The target is an N-acetyltransferase from Pseudoalteromonas.

Target sequence: MNNEFALSRITLKPIKHKDCSALWAILSEPLVAQYNDYALPLTRNDVKQLIQDDITGMYEGNTLRLGMYLLNTSTLIGCIGLYGIEAGSAWLGFELSVDYWGDGFMSEALAFMLTNIAAVVAQLGNESNITNLQAKVATENTQSQQLLRRFKFTHVASEHWLYKF

Starting minibinder sequence: SLLKILIKLVIEAKKIYKEKGGDKEEIAKEVLKKVKLSEKIRKRFFKQIVFFLNQDDEELLEYAKKYLKKN

In silico complex, binder last:
């Protein structure tokens, strides 16, 4: 197995150091950054450190950031990831370049993640049965909220959303 | 620490694979023979070593080597 999942229009595979410039460009988009917990401008070193932290989390078995690549290309368009995997729970995060909004790409990635969570987590050697996913989505981020509702996440409080398997 | 042990095994497994090739699962078994681990940890590390052998990212390996030198 080569650590990647081929979907209809995208491949999901772990973010690597060679993705630093492409990930930096996506995260530096103002509409992407406006609902996230980091300030612009981002440097490439900021994103390199983010990727290094992701790699540490992969060795610890608690983090997996999957890049979303257009099928059969190296073009990175976004990420979907699991963070803080612990005690049957994980945090879900996702980012998508504005150029690809409104075309169902994140729906495809999220559908895959929810259906295949066990296979995704098993890559890390983590034997926890994941029973729920949590997401933090800004109150103003109506697109992400609508996506989460469509996939049967429930709004718990404030910015906190929950999916039970 | 278990993290340091895992990183050392991944580095060795990648070296074996680069030099000799072969089946990635058999390489993971080979490097795991060199350490004493509980069956739970051994099973976890087996999956993780195979996962990292499937990573085609030389910079990820260099990061791991630097981590061991600092810690």
């Amino acid at each position: 197995m080569n650590n990647e999942f081929a979907l209809s229009r995208i491949t999901l595979k772990p973010i690597k150091h060679k993705d630093c410039s492409a990930l930096w460009a996506i995260l530096s988009e103002p509409l992407v950054a406006q609902y996230n917990d980091y300030a612009l401008p981002l440097t490439r070193n900021d994103v390199k450190q983010l990727i290094q932290d992701d790699i540490t989390g992969m060795y610890e078995g608690n983090t997996l950031r999957l890049g979303m690549y257009l099928l059969n290309t190296s073009t990175l368009i976004g990420c979907i990831g699991l963070y803080g995997i612990e005690a049957g729970s994980a945090w879900l995060g996702f980012e998508l370049s504005v150029d690809y909004w409104g075309d169902g790409f994140m729906s495809e990635a999220l559908a895959f993640m929810l259906t295949n969570i066990a296979a995704v987590v098993a890559q890390l050697g983590n034997e926890s049965n994941i029973t729920n996913l949590q997401a933090k989505v800004a109150t103003e981020n109506t697109q992400s909220q609508q996506l989460l509702r469509r996939f049967k996440f429930t709004h718990v409080a404030s910015e906190h959303w929950l999916y039970k398997f | 620490s278990l993290l340091k042990i895992l990183i050392k095994l991944v580095i060795e497994a990648k070296k074996i694979y680069k030099e000799k090739g072969g089946d990635k699962e058999e390489i993971a078994k080979e490097v795991l023979k060199k350490v004493k681990l509980s069956e739970k940890i051994r099973k976890r590390f087996f999956k993780q070593i195979v996962f990292f052998l499937n990573q085609d990212d030389e910079e990820l390996l260099e990061y791991a080597k630097k981590y061991l030198k600092k810690n």

All structures and effects on binding described here come from computation, not measurement.

Design 1 changes binder leucine 3 to isoleucine and tyrosine 63 to phenylalanine. The pair is expected to help, and this design becomes the parent. In helix 1, Ile3 rests against target Tyr59 and Glu60 as leucine did. In helix 4, Phe63 gives up a hydrogen bond to target Thr56, but its packing spreads from target Ile55 to Gln52, Thr56 and Tyr59. Binder Gln48 also gains a hydrogen bond to the backbone of target Met58. A less polar ring may suit this patch, though either substitution could be responsible.

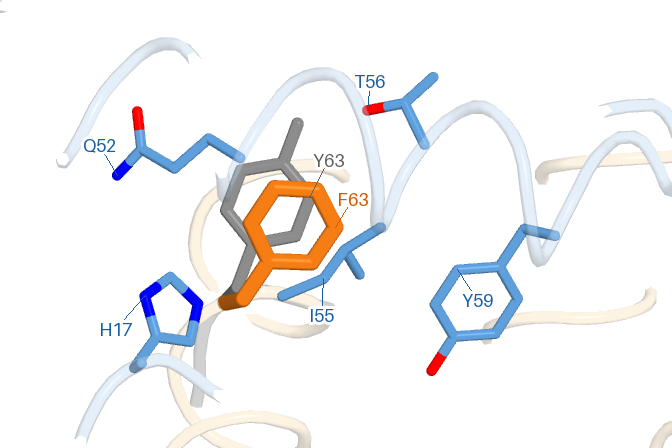
Binder tyrosine 63 to phenylalanine, with the old side chain gray, the new one orange, and target residues including Gln52, Ile55, Thr56 and Tyr59 blue. These views use one predicted model apiece and draw its polar contacts as dashes; a bond that most other predictions lack is treated as absent in the text.

Design 2, with binder isoleucine 3 to leucine and glutamate 59 to glycine, is expected to hurt, so the parent stays. Leu3 keeps the same neighbors, while Gly59 in helix 4 only grazes target His17, which the glutamate leaned on. Binder Gln55 loses its hydrogen bond to target Asn3, and binder Lys66 nears the like-charged target Lys48. This comparison alone cannot separate the substitutions.

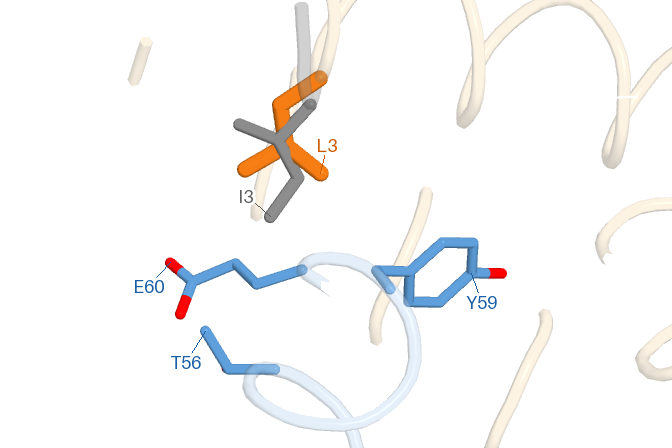
Binder isoleucine 3 to leucine, beside target Thr56, Tyr59 and Glu60.

Design 3 changes binder aspartate 57 to glycine, which is expected to hurt badly. From the loop before helix 4, the aspartate lies against target Lys16 and hydrogen-bonds to the backbone of target His17. Glycine holds no lasting contact and may loosen the loop, since the bond from binder Gln55 to target Asn3 also disappears. New contacts between binder Glu59 and target Lys18 apparently do not compensate.

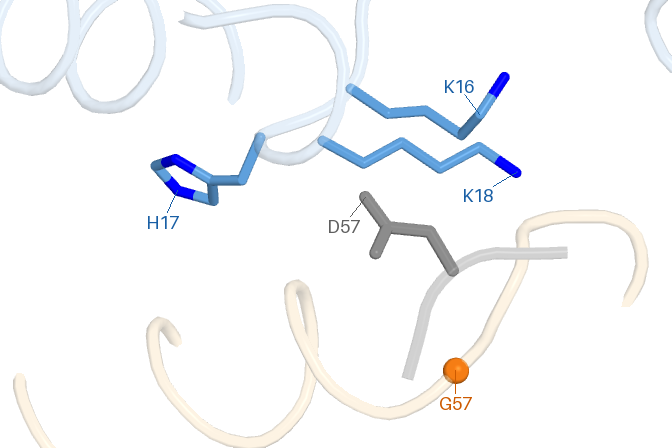
Binder aspartate 57 to glycine, near target Lys16, His17 and Lys18.

Design 4 combines binder glutamine 55 to methionine with alanine 64 to serine. Together they are expected to hurt greatly. In the parent, loop residue Gln55 touches target Pro14 and hydrogen-bonds to target Asn3, while Ala64 in helix 4 just reaches target Tyr59. Methionine lacks the amide for that bond, but the variant has no reliable modelled position on the target, so the cause is uncertain.

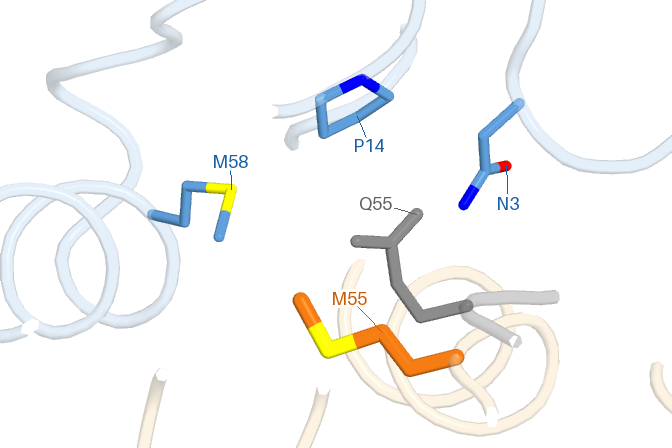
Binder glutamine 55 to methionine, overlaid on the parent's pose, with target Asn3, Pro14 and Met58.

In design 5, binder phenylalanine 52 to isoleucine is expected to hurt severely. The parent's ring projects from helix 3 onto target Met58 and Tyr59, and without it no convincing complex emerges. Isoleucine is also hydrophobic, so the ring's reach and flat face probably matter here.

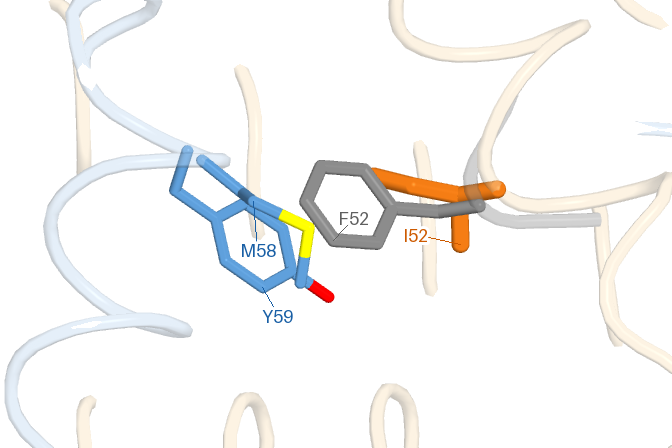
Binder phenylalanine 52 to isoleucine, beside target Met58 and Tyr59.

Design 6 changes binder glutamate 59 to glycine alone. It is expected to help and becomes the parent. Packing against target His17 dwindles and binder Lys66 approaches target Lys48, neither of which explains the gain. Design 2 differs from this one only by having Leu3, which suggests that isoleucine is the better fit at binder position 3.

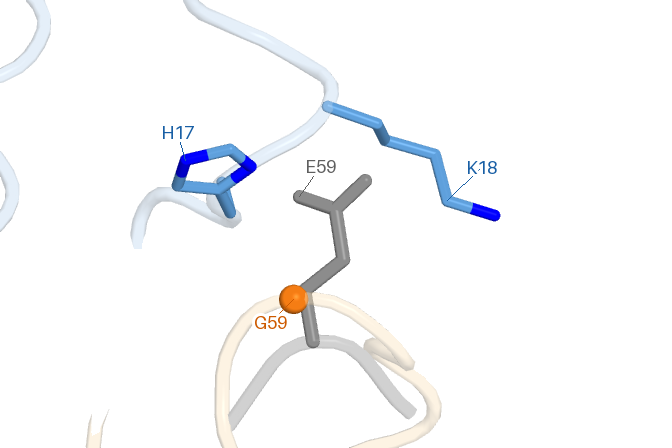
Binder glutamate 59 to glycine, near target His17 and Lys18.

Design 7 takes binder phenylalanine 51 to threonine, a substitution expected to hurt a great deal. In helix 3, Phe51 nestles among target Asn3, Pro14, Met58, Leu64, Gln123 and Leu124, and its backbone hydrogen-bonds to that asparagine. The variant cannot be placed with confidence. Small, polar threonine probably leaves this largely hydrophobic pocket unfilled.

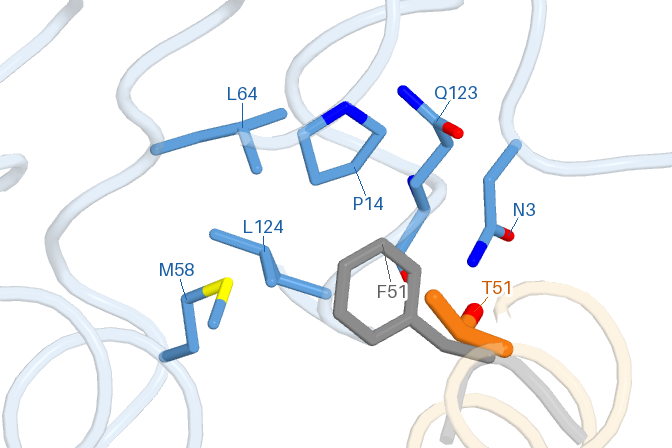
Binder phenylalanine 51 to threonine, overlaid on the parent's pose, with target Asn3, Pro14, Met58, Leu64 and Leu124.

Design 8 pairs binder phenylalanine 51 to isoleucine with phenylalanine 63 to threonine, and is expected to hurt heavily. It removes both the pocket ring and the ring lying on target Gln52 and Ile55, and yields no dependable bound structure. Shorter, branched side chains may cover these surfaces poorly, though their separate costs are unknown.

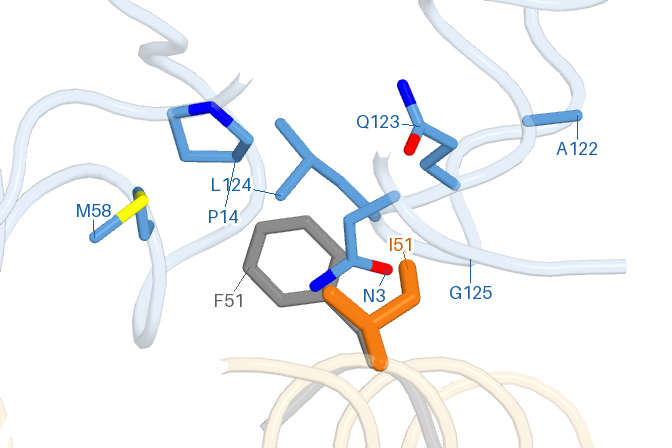
Binder phenylalanine 51 to isoleucine, overlaid on the parent's pose, with target Asn3, Pro14, Met58, Gln123 and Leu124.

Design 9 changes binder alanine 64 to serine alone. This is expected to help greatly and is carried forward. Where alanine scarcely reached target Tyr59, serine forms a hydrogen bond, probably supplying a polar partner with little added bulk. The close approach of binder Lys66 to target Lys48 also disappears. The result points to Met55 as the likelier problem in design 4.

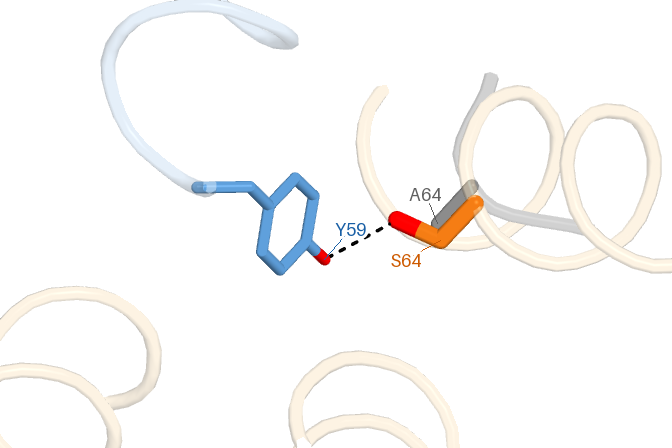
Binder alanine 64 to serine, beside target Tyr59.

In design 10, binder lysine 8 to arginine and glutamine 55 to tyrosine are expected to help, and both enter the parent. Position 8 in helix 1 makes no persistent target contact with either side chain. Tyr55 trades the hydrogen bond to target Asn3 for one to the backbone of target Ile15, and extends its packing beyond target Pro14 to Ile15, Lys16, Ile55 and Met58. Binder Leu60 also reaches target Tyr59. The broad ring is the likely source of the gain, although it is not tested alone.

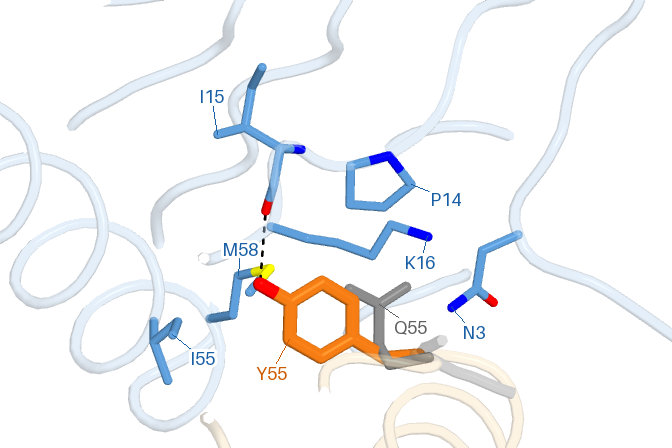
Binder glutamine 55 to tyrosine, among target Asn3, Pro14, Ile15, Lys16, Ile55 and Met58.

Design 11 changes binder lysine 15 to glutamate and tyrosine 55 to methionine. The combination is expected to hurt sharply. Position 15 in helix 1 has no stable target contact before or after. Met55 keeps only target Lys16 and Met58 and loses the backbone hydrogen bond, while binder Leu60 leaves target Tyr59. A flexible chain seems a poor replacement for the ring, though the charge reversal may contribute.

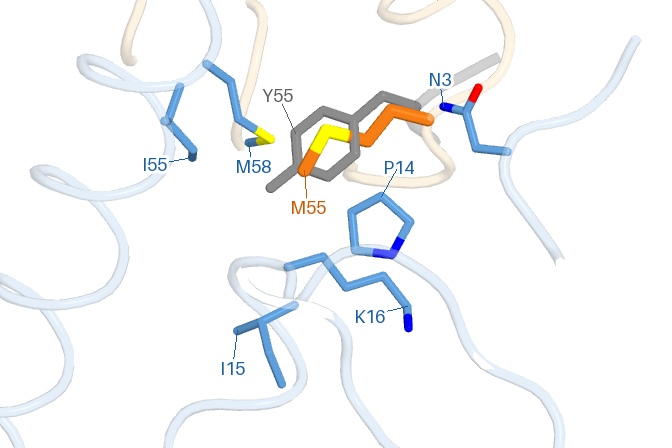
Binder tyrosine 55 to methionine, near target Pro14, Ile15, Lys16 and Met58.

Design 12, with binder isoleucine 7 to arginine and phenylalanine 51 to histidine, is expected to hurt severely. No trustworthy complex is predicted. Arginine puts a charge where helix 1 lies against target Tyr59, and histidine offers a smaller, more polar ring to the pocket around target Met58. Either could disrupt hydrophobic packing.

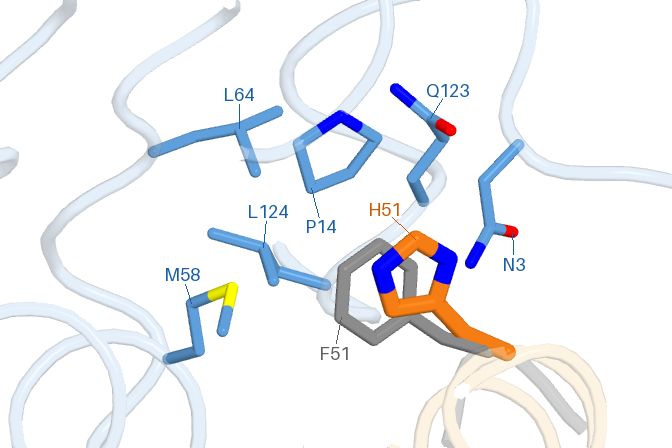
Binder phenylalanine 51 to histidine, overlaid on the parent's pose, with target Pro14, Met58, Leu64 and Leu124.

Design 13 changes binder valine 10 to tryptophan and glycine 59 to leucine. These are expected to hurt badly. In the parent, Val10 in helix 1 touches target Tyr59, and Gly59 only brushes target His17. Both replacements add bulk and may crowd the interface or the binder's own fold, but the variant's placement is too uncertain to tell.

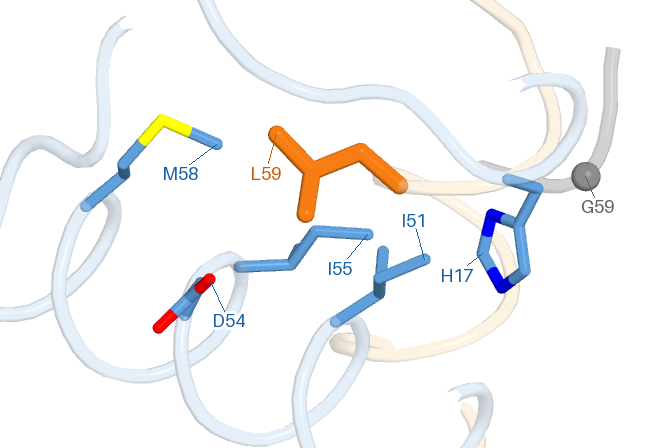
Binder glycine 59 to leucine, overlaid on the parent's pose, with target His17, Ile51, Asp54 and Ile55.

Design 14 joins binder isoleucine 7 to lysine with asparagine 54 to aspartate, and is expected to hurt greatly. Lys7 still touches target Tyr59. At the end of helix 3, Asp54 exchanges a hydrogen bond to the backbone of target Met1 for bonds to target Asn2 and Asn3. Binder Gln48 gains one to the backbone of target Leu124. These contacts do not explain the loss, though partly burying new charges could be costly.

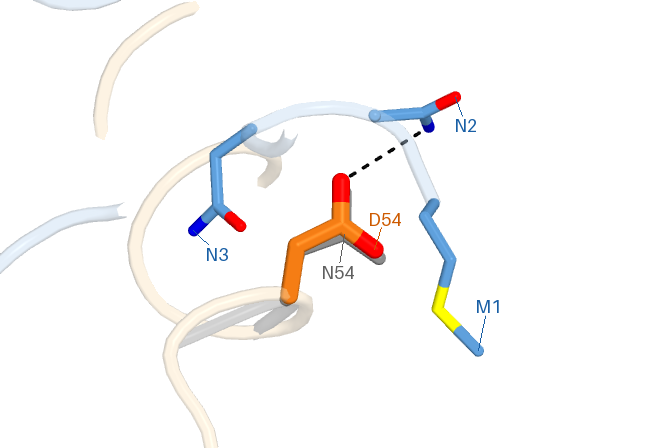
Binder asparagine 54 to aspartate, beside target Met1, Asn2 and Asn3.

In design 15, binder isoleucine 3 to leucine and tyrosine 55 to methionine are expected to hurt a great deal. The variant finds no reliable bound position. It alters the side chain against target Tyr59 and Glu60 and removes the tyrosine that bonds to target Ile15. Every design with Met55 fares poorly, though always alongside another substitution.

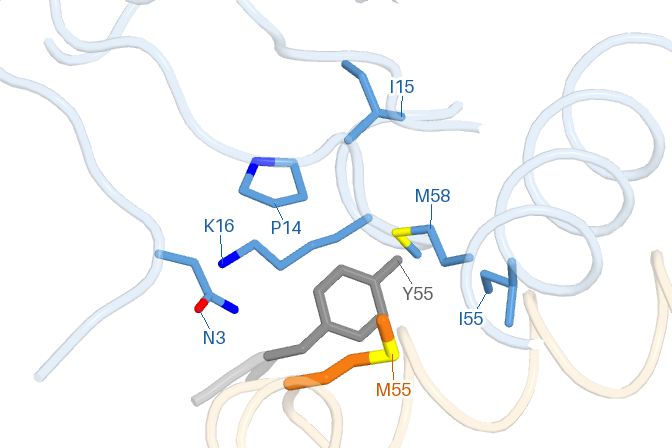
Binder tyrosine 55 to methionine, overlaid on the parent's pose, with target Pro14, Ile15, Lys16 and Met58.

Design 16 changes binder tyrosine 55 to valine and aspartate 57 to asparagine. The pair is expected to hurt heavily. In the parent, these loop residues hold the target stretch from Pro14 to His17, with Asp57 hydrogen-bonding to both the backbone and side chain of that histidine. The variant's docking is uncertain. Valine's short reach, the loss of negative charge beside target Lys16, or both may weaken the predicted grip.

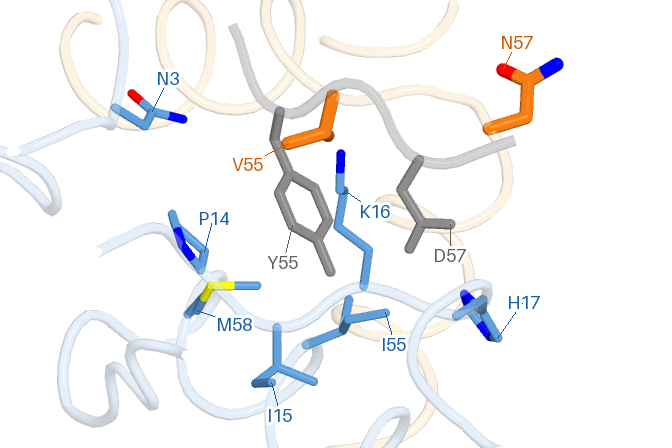
Binder tyrosine 55 to valine and aspartate 57 to asparagine, overlaid on the parent's pose, with target Pro14, Ile15, Lys16 and His17.

Design 17 carries binder valine 10 to methionine and phenylalanine 51 to asparagine, which are expected to hurt severely. No credible complex results. Methionine lengthens a side chain beside target Tyr59, while asparagine presents a small amide to the hydrophobic pocket. Losing Phe51 may be enough, as it is in design 7.

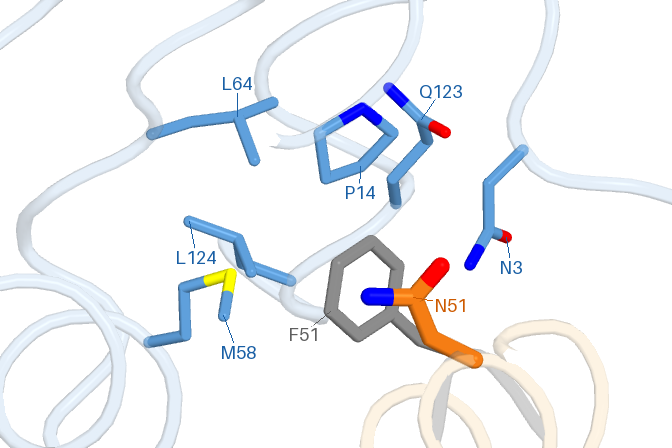
Binder phenylalanine 51 to asparagine, overlaid on the parent's pose, with target Pro14, Met58, Leu64 and Leu124.

Design 18 changes binder phenylalanine 52 to tyrosine and is expected to hurt. The ring still lies on target Met58 and Tyr59, and the residue now hydrogen-bonds to their backbones. However, binder Gln48 loses its bond to the backbone of target Met58, instead bonding to that of target Leu124 and touching target Gly125. Binder Phe51 loses contact with target Leu124. The added hydroxyl may compete with Gln48 and disturb the neighboring pocket.

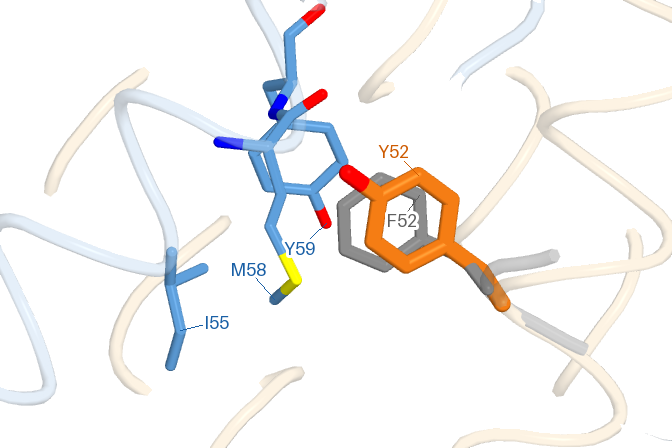
Binder phenylalanine 52 to tyrosine, beside target Ile55, Met58 and Tyr59.

In design 19, binder lysine 47 to asparagine is expected to make little difference, and the parent is kept. Lysine in helix 3 rests on target Gly125, whereas asparagine only skims target Ala122, Gln123 and Gly125. Binder Gln48 gains a hydrogen bond to the backbone of target Leu124, and binder Leu60 loses contact with target Ile55. These shifts may be minor or may cancel.

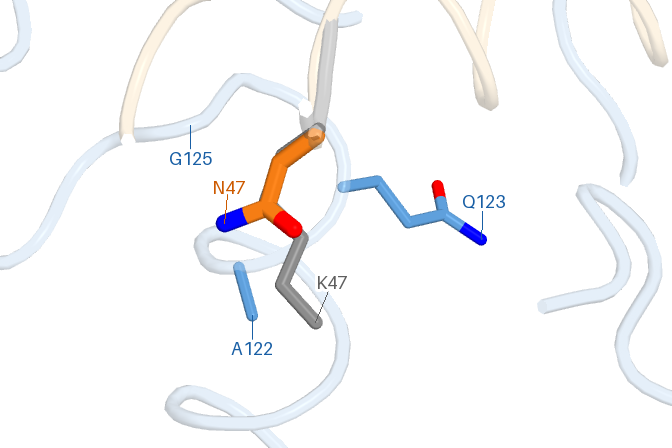
Binder lysine 47 to asparagine, near target Ala122, Gln123 and Gly125.

The best overall is design 10, which has a confidently modelled interface and is predicted to bind far better than the start. It carries leucine 3 to isoleucine, lysine 8 to arginine, glutamine 55 to tyrosine, glutamate 59 to glycine, tyrosine 63 to phenylalanine and alanine 64 to serine.

Final sequence: SLIKILIRLVIEAKKIYKEKGGDKEEIAKEVLKKVKLSEKIRKRFFKQIVFFLNYDDEGLLEFSKKYLKKN

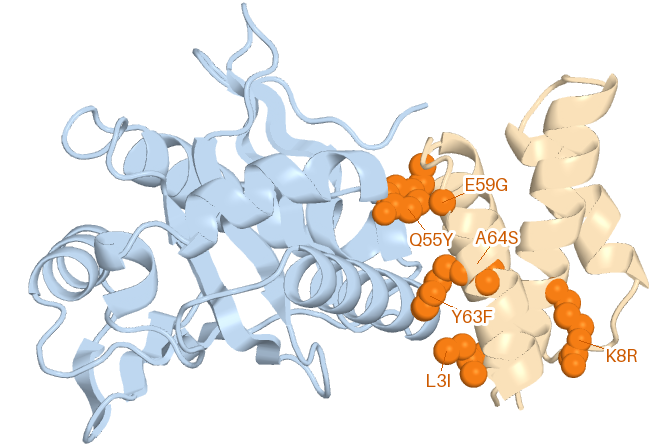
The whole final complex, with the target pale blue, the binder pale orange, and side chains that differ from the start as orange spheres.

Against this target, the predictions favor a binder centered on aromatic side chains. Binder Phe51 fills the pocket lined by target Pro14, Met58, Leu64 and Leu124, and every design replacing it fares far worse. Binder Phe52 covers target Met58 and Tyr59, where tyrosine is worse and isoleucine much worse. Around target Tyr59, the favored binder has aliphatic side chains at positions 3, 6, 7, 10 and 60, with isoleucine preferred to leucine at 3, and a small hydrogen-bonding serine at 64. Binder Phe63 adds packing on target Gln52 and Ile55.

In the binder's loop, the predictions favor Tyr55 and Asp57, which combine packing with hydrogen bonds to the target backbone at Ile15 and His17. Glycine is preferred to glutamate at binder position 59, and position 47 tolerates asparagine. They argue against shrinking the central rings or putting glycine at binder position 57. Less certainly, because the evidence comes from paired substitutions, they also disfavor methionine or valine at binder position 55, new charges at 7 or 54, and added bulk at 10 or 59.